# Nanobody variants against a bacterial GCN5-like N-acetyltransferase

The nanobody covered a largely hydrophobic patch on a bacterial GCN5-like N-acetyltransferase, where a helix lay beside beta strands. The helix presented a glutamine and a glutamate at one end, followed by valines, a tyrosine and several alanines, whose small side chains leave the backbone accessible. The strands added a methionine, a histidine, a glutamine and a tryptophan.

Target sequence: MFKMHQAGEADAEAVASLFEELIGEIIERAGGTTAAAFELGESAKLCGRLLASGSYRVWLAVAEEGGEPAGFLSVHDSASLYAGGAFGIIQELYVRPAYRSHGLGRQLIEVAAAYAAAVGWKRLEVCTPPLPAFDRSLEFYKREGFEVTGGRKMKRMIQHQDL

Starting nanobody: EVQLVESGGGLVQPGGSLTLSCAASGSISSFKPTAWYRQAPGKKRELVAGILVFDPLVYADSVKGRFTISRDNAKNSVYLQMNSLRAEDTAVYYCAVNRVGRESISHWGQGTLVTVSS

In silico complex, binder last:
Amino acid sequence: MFKMHQAGEADAEAVASLFEELIGEIIERAGGTTAAAFELGESAKLCGRLLASGSYRVWLAVAEEGGEPAGFLSVHDSASLYAGGAFGIIQELYVRPAYRSHGLGRQLIEVAAAYAAAVGWKRLEVCTPPLPAFDRSLEFYKREGFEVTGGRKMKRMIQHQDL
Amino acid sequence: EVQLVESGGGLVQPGGSLTLSCAASGSISSFKPTAWYRQAPGKKRELVAGILVFDPLVYADSVKGRFTISRDNAKNSVYLQMNSLRAEDTAVYYCAVNRVGRESISHWGQGTLVTVSS
Repeated sequence: MFKMHQAGEADAEAVASLFEELIGEIIERAGGTTAAAFELGESAKLCGRLLASGSYRVWLAVAEEGGEPAGFLSVHDSASLYAGGAFGIIQELYVRPAYRSHGLGRQLIEVAAAYAAAVGWKRLEVCTPPLPAFDRSLEFYKREGFEVTGGRKMKRMIQHQDL
Repeated sequence: EVQLVESGGGLVQPGGSLTLSCAASGSISSFKPTAWYRQAPGKKRELVAGILVFDPLVYADSVKGRFTISRDNAKNSVYLQMNSLRAEDTAVYYCAVNRVGRESISHWGQGTLVTVSS
């Protein structure tokens, strides 16, 4: 049904396109109609740089019939004392609506878990998109063996001099 | 029990090529060779290339574009084509397999030495 591969720089446009769909869905469902999006038109260039960095890894799923991208999962390397050293953080997981309910999200998680085992990561972590709008994502991750650990993800913007 | 036999190691000049092979025997359909690891003197064993569940391939950054992993399910074998070899590729290379239903490496071969030297 699907073929999966680790994305290389040649896949950056396909991955960025899926990412833009994900962000659009999040904004629509959690942020309403306000367009507070970051600069989506530069996603492919950034994706290419991240893929080249060696610490941002993407598995891209392609439909066997028609060859179109169907979904992706990204993970980056992290480390902490609380995790016992090296571990992985899932940053994005997206399946196009047309390909949902075919087990693709579970398959992408299984690939990430297999990678983690192969490289010696002790765990995978993920944050959901905003709740309650994405309660179904929370339920999905729970079914896939993730536990809620508590805490809230918070950000502080850092201003840099424009030159 | 699964037995893994690596072959194809040896001495090769920088820029050269080698093909490593790993064949599995034993209780067959539940165990497939899935990965190559290597260990250089004084370093930890590291993943070189692997075939993950649902068939995605993975490569260590240091070998990307130079090494190719492949599998022959009928022969219960996995291969590593190594091109453009460098001195830093010198290591003992190990074939590895997971047991069905486990997420950790459960079986290792005895290793085959690859030496890249003038």

Residues are numbered sequentially along each chain, without an antibody numbering scheme. Structures and binding changes came from a model's assessment of each interface, and none was measured.

At the start, the binder's CDR2 loop supplied most of the contacts. Its L52 lay against target W59, A114 and Y115, V53 against target E110 and V111, and V58 against target Y115, with binder F54 and P56 also on the patch. From the framework, L47 touched target A118 and Y37 hydrogen-bonded to that alanine's backbone. This sequence was the first working design.

## 1. P56S and L57S

Both replacements put serine into CDR2, where P56 had rested against target M4, H5, W59 and V111, and L57 had grazed target Q6. Against the target, the pair made for a worse predicted binder and was not kept.

The variant could not be placed reliably, so its contacts were unknown. Small polar serines may have covered the hydrophobic surface poorly or loosened the loop.

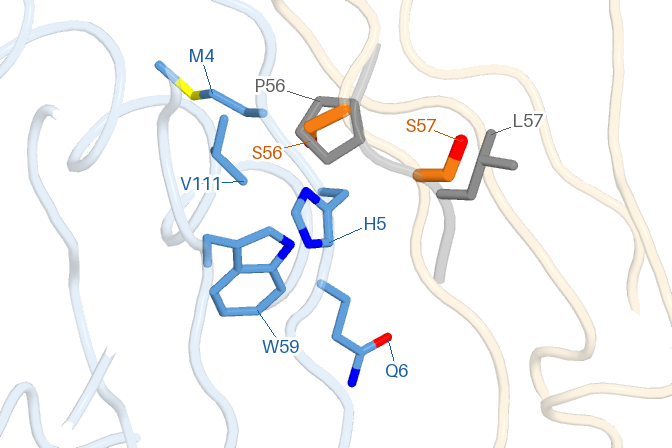
P56S and L57S near target M4, H5, Q6, W59 and V111, with old side chains gray, new ones orange and target residues blue. The close-ups each come from a single predicted structure, whose polar contacts are dashed; the text counts only contacts that most of the models share.

## 2. F54M and Y59W

In CDR2, F54 had touched target Q107, E110 and V111, while binder Y59 had no regular partner. The predicted effect on affinity was detrimental, and the working design stayed as it was.

No dependable binding geometry emerged. Flexible methionine may have been a poor substitute for a flat ring against the helix, though Y59W could also have contributed.

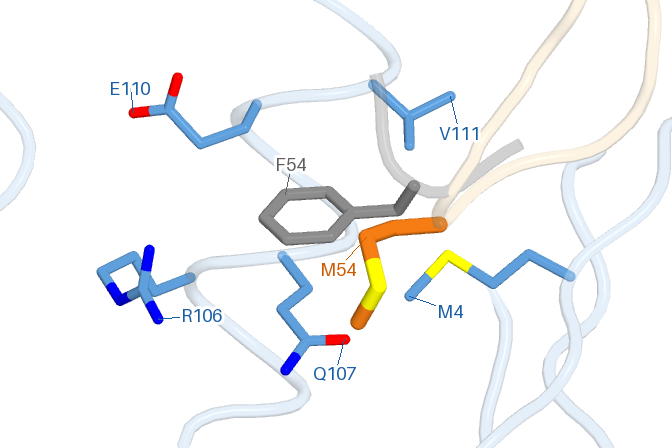
F54M laid onto the earlier design's pose, with target M4, R106, Q107, E110 and V111.

## 3. F54G and E103T

This variant removed the binder's F54 ring from beside target Q107, E110 and V111, and replaced E103, a CDR3 residue without lasting contacts. In silico, its affinity declined relative to the working design, and it was set aside.

Its position on the target was uncertain. Glycine offers no side chain for packing and frees the backbone, which made F54G the likelier cause, although it was not tested alone.

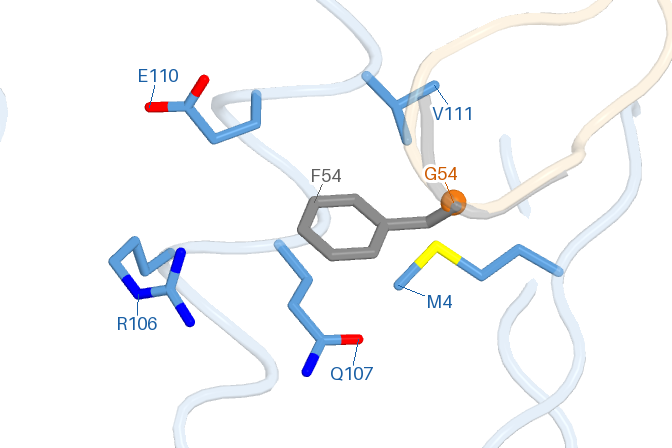
F54G overlaid on the earlier design's pose, beside target M4, R106, Q107, E110 and V111.

## 4. P56V

Valine replaced the CDR2 proline that had contacted target M4, H5, W59 and V111. The variant's predicted binding far outperformed that of the working design, and P56V was carried forward.

V56 touched only target M4 and V111, but contacts appeared elsewhere: binder Y37 packed against target A118, L47 against target V119, and V53 against target A114. Valine probably kept a compact hydrophobic contact while lifting proline's backbone constraint, letting the binder settle along the helix.

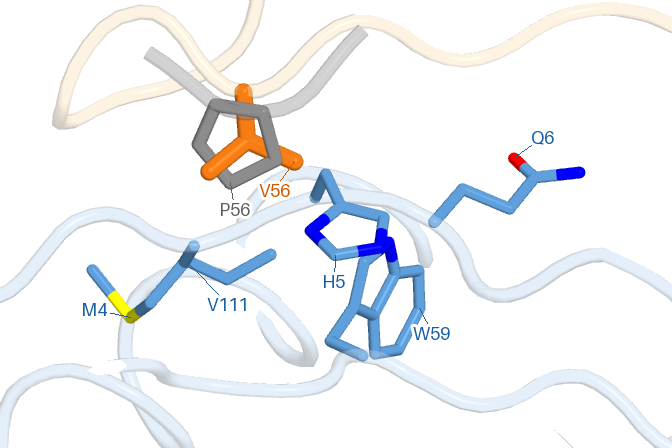
P56V with target M4, H5, Q6, W59 and V111.

## 5. F54R and L57I

In CDR2, F54 now lay against target M4, Q107 and E110, and L57 still brushed target Q6. These replacements made for a binder expected to be weaker, and neither was retained.

R54 packed against target M4, Q107 and V111 and formed a salt bridge with target E110, while I57 remained marginal. The charge pair may not have repaid the cost of stripping water from arginine and losing the aromatic ring. A share for L57I could not be excluded.

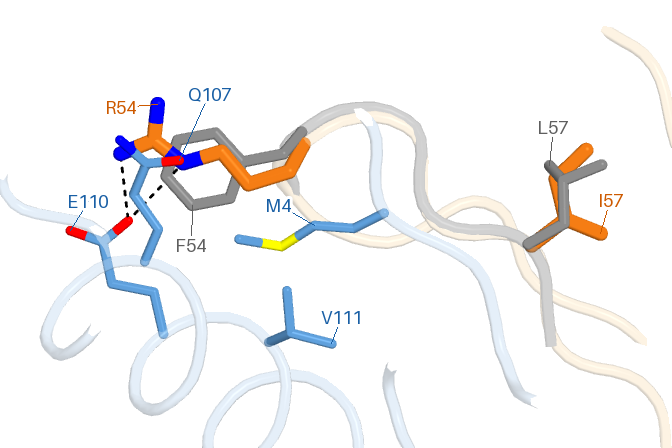
F54R and L57I with target M4, Q107, E110 and V111.

## 6. V56M and V58W

Two CDR2 valines were enlarged: V56, which had touched target M4 and V111, and V58, which had touched target W59 and Y115. The computed effect on affinity was strongly detrimental, so both valines stayed.

The model found no trustworthy placement. The added bulk may have kept the loop from seating, but the two replacements could not be judged separately.

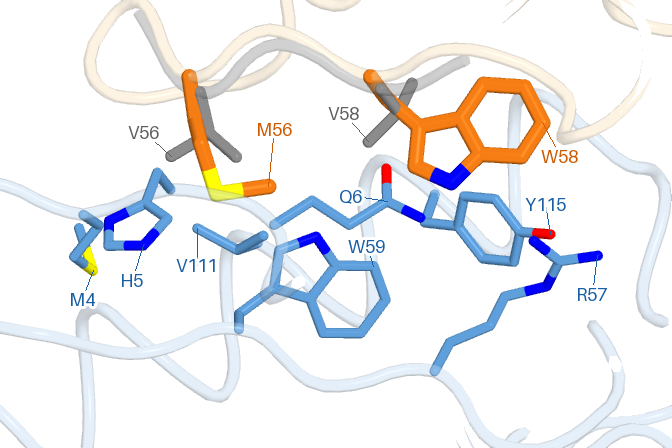
V56M and V58W with target M4, H5, Q6, R57, W59, V111 and Y115.

## 7. T34K and N98W

Neither T34 in CDR1 nor N98 in CDR3 had made consistent contact with the target. In silico, the variant's affinity improved over the working design, and both replacements were carried forward.

W98 packed against target A114, A117 and A118 and hydrogen-bonded to the A114 backbone, while K34 found no stable partner. Binder P33 gained contact with target A114 and V100 with target E110, although L47 lost target V119 and V53 lost target A114. Tryptophan was the more plausible contributor, though not isolated: its broad ring can cover alanines while its NH reaches a backbone carbonyl.

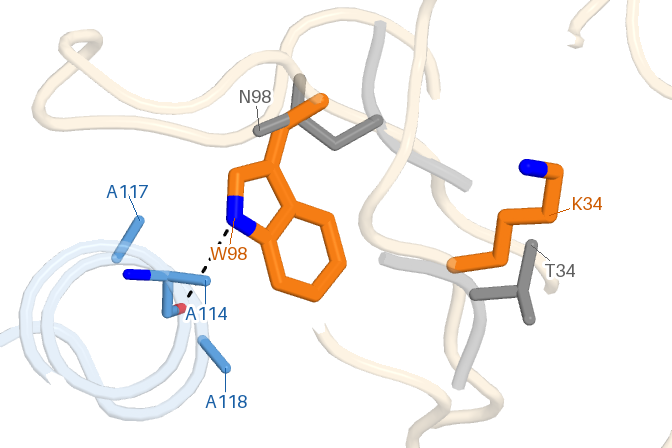
N98W and T34K with target A114, A117 and A118.

## 8. V100T and E103T

In CDR3, V100 had rested on target E110, and E103 had skimmed target A117 and K122. The variant's modelled binding roughly paralleled that of the working design, which was left in place.

Both threonines kept their predecessors' contacts, and binder V53 regained target A114. Threonine's resemblance to valine in shape, and the peripheral location of binder position 103, probably explained the tolerance.

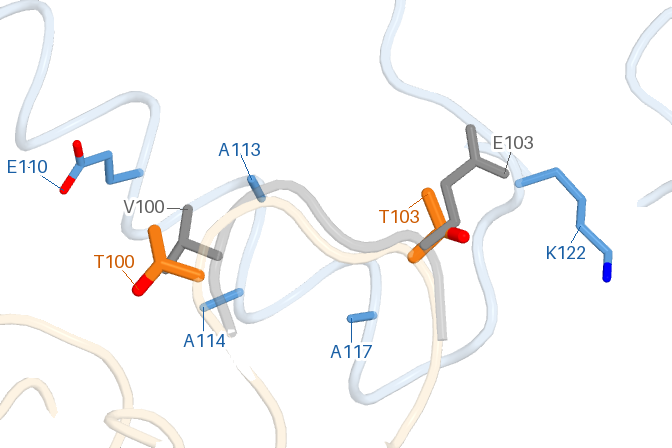
V100T and E103T with target E110, A113, A114, A117 and K122.

## 9. S104V and S106F

Two CDR3 serines became hydrophobic residues. S104 had only just reached target A117, and S106 had no persistent contact. Against the target, the pair made for a better predicted binder, which became the working design.

V104 and F106 both packed against target A117, which binder W98 ceased to touch, and V100 shifted from target E110 to A113. Enclosing the alanine's methyl group with nonpolar side chains likely helped, although each replacement's share was unresolved.

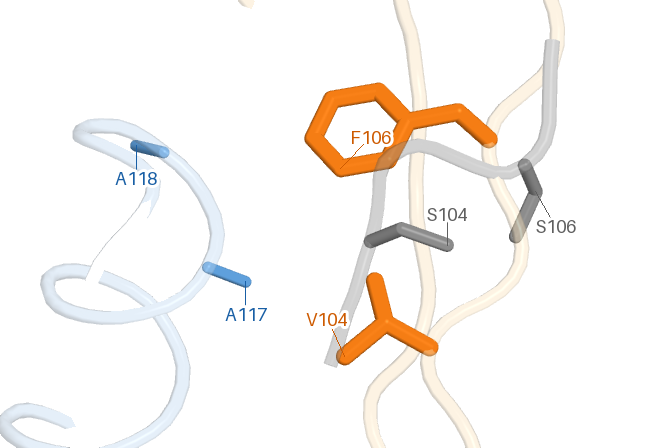
S104V and S106F with target A117 and A118.

## 10. V56E

Glutamate replaced the CDR2 valine that had sat against target M4 and V111. The expected effect on affinity was severely detrimental, and V56 was retained.

E56 still touched target M4 and V111 and also reached target W59. The likely penalty was a carboxylate partly buried among hydrophobic side chains, with no compensating salt bridge or hydrogen bond.

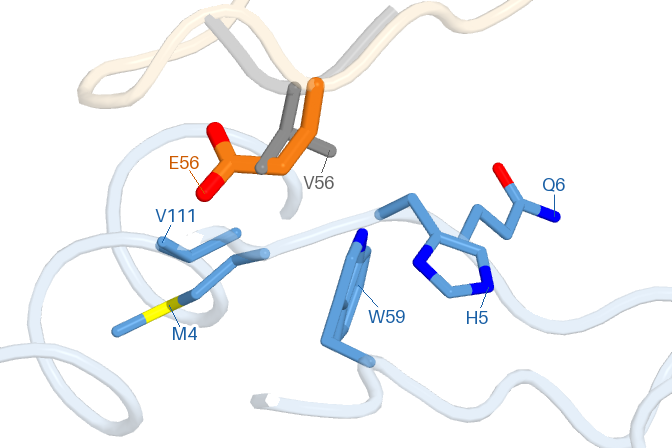
V56E with target M4, H5, Q6, W59 and V111.

## 11. F54Y and V56Y

Tyrosine entered two CDR2 positions. F54 had contacted target M4, Q107, E110 and V111, sharing M4 and V111 with binder V56. In silico, affinity fell far below that of the working design, and the variant was dropped.

Y54 hydrogen-bonded to target E110 but lost target V111. Y56 left target M4, lay against target H5, Q6, W59 and V111, and hydrogen-bonded to Q6 and W59. Its bulk may have displaced the loop at a cost the new bonds could not offset. The separate effect of F54Y was unknown.

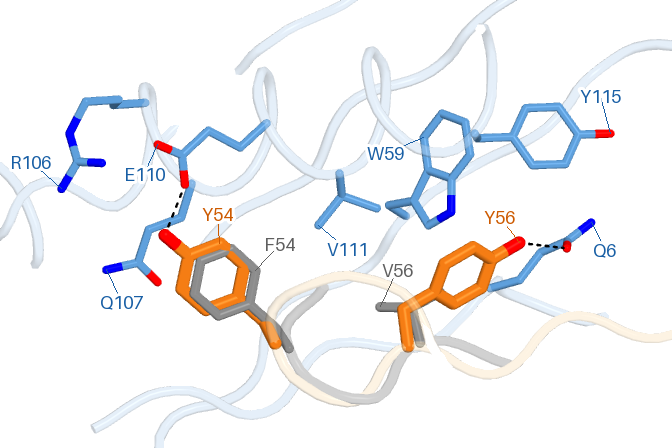
V56Y and F54Y with target Q6, W59, R106, Q107, E110, V111 and Y115.

## 12. V100T

This single CDR3 replacement changed a valine that now touched target A113. The variant's predicted binding was about level with the working design, so V100 stayed.

T100 lay against the same alanine. Swapping a methyl for a hydroxyl apparently mattered little, perhaps because the site remained partly open to water.

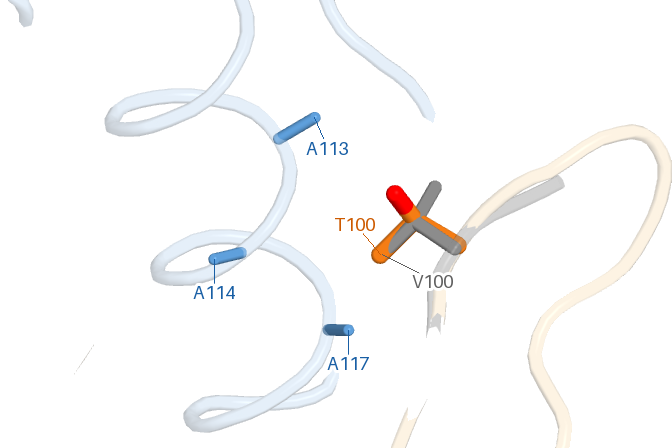
V100T with target A113, A114 and A117.

## 13. V56Y and V58I

In CDR2, V56 had packed against target M4 and V111, and V58 against target Y115. The replacements made for a far worse binder in the prediction and were not adopted.

I58 kept target Y115, and binder W98 regained target A117. Y56 contacted target Q6 and W59, hydrogen-bonding to Q6, but lost both of valine's partners. Although not isolated, tyrosine seemed the likelier cause, being perhaps too large for the space valine occupied.

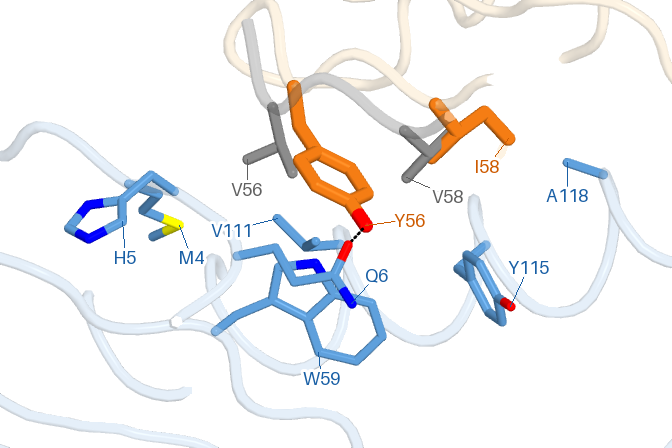
V56Y and V58I with target M4, H5, Q6, W59, V111, Y115 and A118.

## 14. F54T and W98Q

Two aromatic residues became polar. F54 in CDR2 had covered target M4, Q107, E110 and V111, while W98 in CDR3 had touched target A118 and hydrogen-bonded to the target A114 backbone. The modelled effect on affinity was heavily detrimental, and both rings were kept.

The variant had no convincing docked arrangement. It may have lost support at both ends of the helical patch at once, though the damage could not be apportioned.

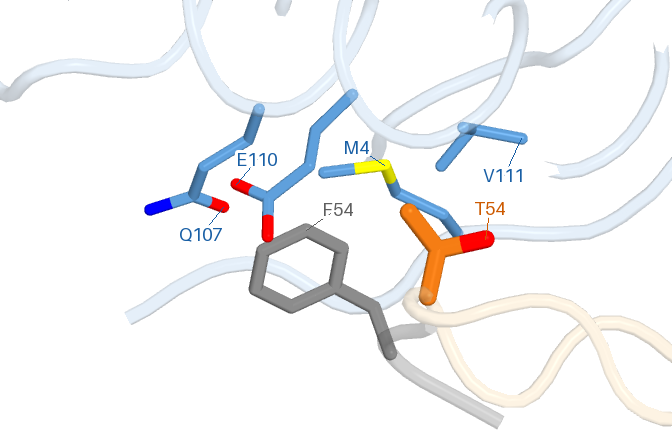
F54T laid onto the earlier design's pose, with target M4, Q107, E110 and V111.

## 15. L52M and W98M

L52 in CDR2 had lain against target A114 and Y115, and W98 in CDR3 had engaged target A118 and the A114 backbone. In silico, affinity declined relative to the working design, which remained unchanged.

M52 kept leucine's partners, whereas M98 kept target A118 but lost the hydrogen bond. Binder V100 and F106 lost target A113 and A117, respectively, while binder V53 gained target A114 and V56 gained target H5. This suggested a looser CDR3 once the indole was gone, without clearing L52M.

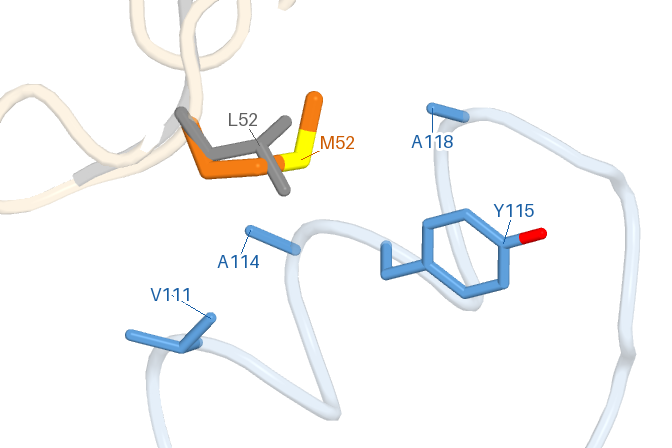
L52M with target V111, A114, Y115 and A118.

## 16. V104P and F106Q

Both of these CDR3 residues had rested against target A117. The variant's computed binding fell short of the working design's, and it was discarded.

Neither P104 nor Q106 held a contact. Binder W98 touched target A117 again but lost its bond to the A114 backbone, while L47 gained target A118 and V53 gained target A114. Reduced hydrophobic cover, perhaps with a loop reshaped by proline, probably outweighed those gains.

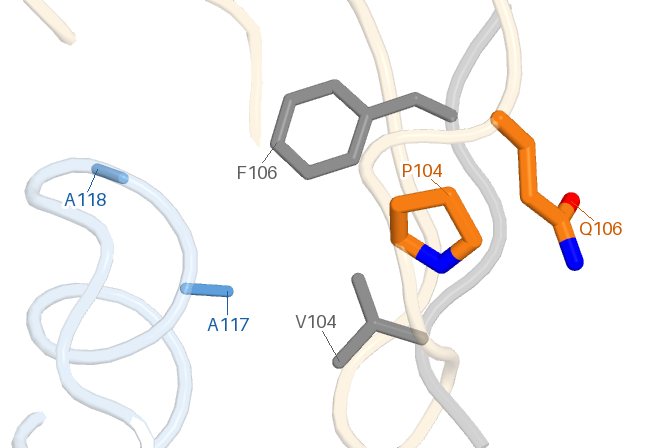
F106Q and V104P with target A117 and A118.

## 17. V56W and V104L

V56 in CDR2 had touched target M4 and V111, and V104 in CDR3 had touched target A117. Enlarging both made for a much worse predicted binder, and neither replacement was kept.

L104 stayed on target A117. W56 spread across target H5, Q6, W59, V111 and Y115 but lost M4. As with tyrosine, a large ring here probably disturbed the seating of CDR2, though V104L was not tested separately.

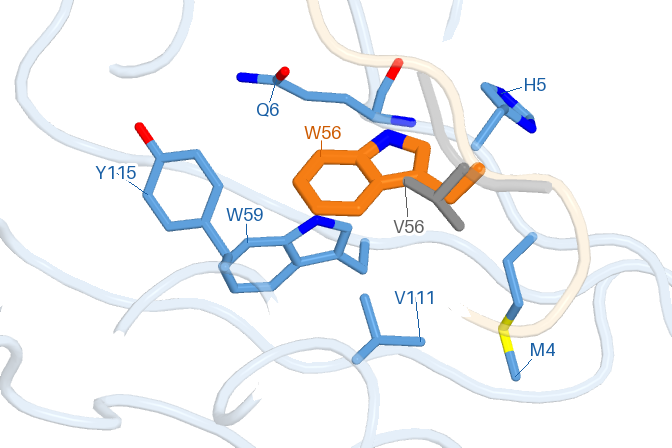
V56W with target M4, H5, Q6, W59, V111 and Y115.

## The resulting design

The best design was variant 9, carrying T34K, P56V, N98W, S104V and S106F. Its predicted binding was far better than that of the start, and its interface was modelled with confidence.

Final sequence: EVQLVESGGGLVQPGGSLTLSCAASGSISSFKPKAWYRQAPGKKRELVAGILVFDVLVYADSVKGRFTISRDNAKNSVYLQMNSLRAEDTAVYYCAVWRVGREVIFHWGQGTLVTVSS

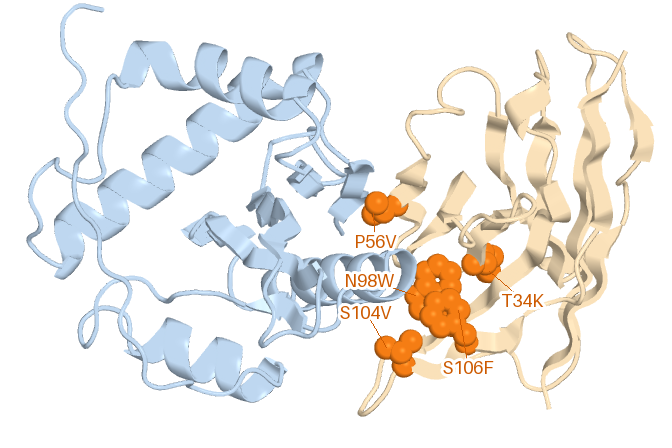
The whole final complex, with the target pale blue, the binder pale orange and the side chains that differ from the start as orange spheres.

## What this target wants from a binder

The predictions favored a compact hydrophobic residue at binder position 56, against target M4 and V111. Single replacements showed valine far ahead of both proline and glutamate. Every variant with serine, methionine, tyrosine or tryptophan there also lost ground, though each carried a second replacement. At binder position 54, phenylalanine was favored beside target M4, Q107, E110 and V111, again on evidence from paired replacements. Binder L52, V53 and V58 completed the aliphatic CDR2 surface, with P33 on target A114 and Y37 bonded to the target A118 backbone.

Over the helix's alanines, the predictions favored hydrophobic cover from CDR3: tryptophan at position 98, combining packing on target A118 with a bond to the A114 backbone, and valine and phenylalanine at positions 104 and 106 around target A117. Binder positions 100 and 103 tolerated threonine, and K34 had no demonstrated role of its own.

The predictions argued against bulk or negative charge at binder position 56, against removing the rings at positions 54 and 98, and against uncovering target A117. Variants that gained a salt bridge or hydrogen bonds to target E110, Q6 or W59 were still predicted to bind worse, so well-fitted nonpolar side chains appeared to matter more than added polar contacts.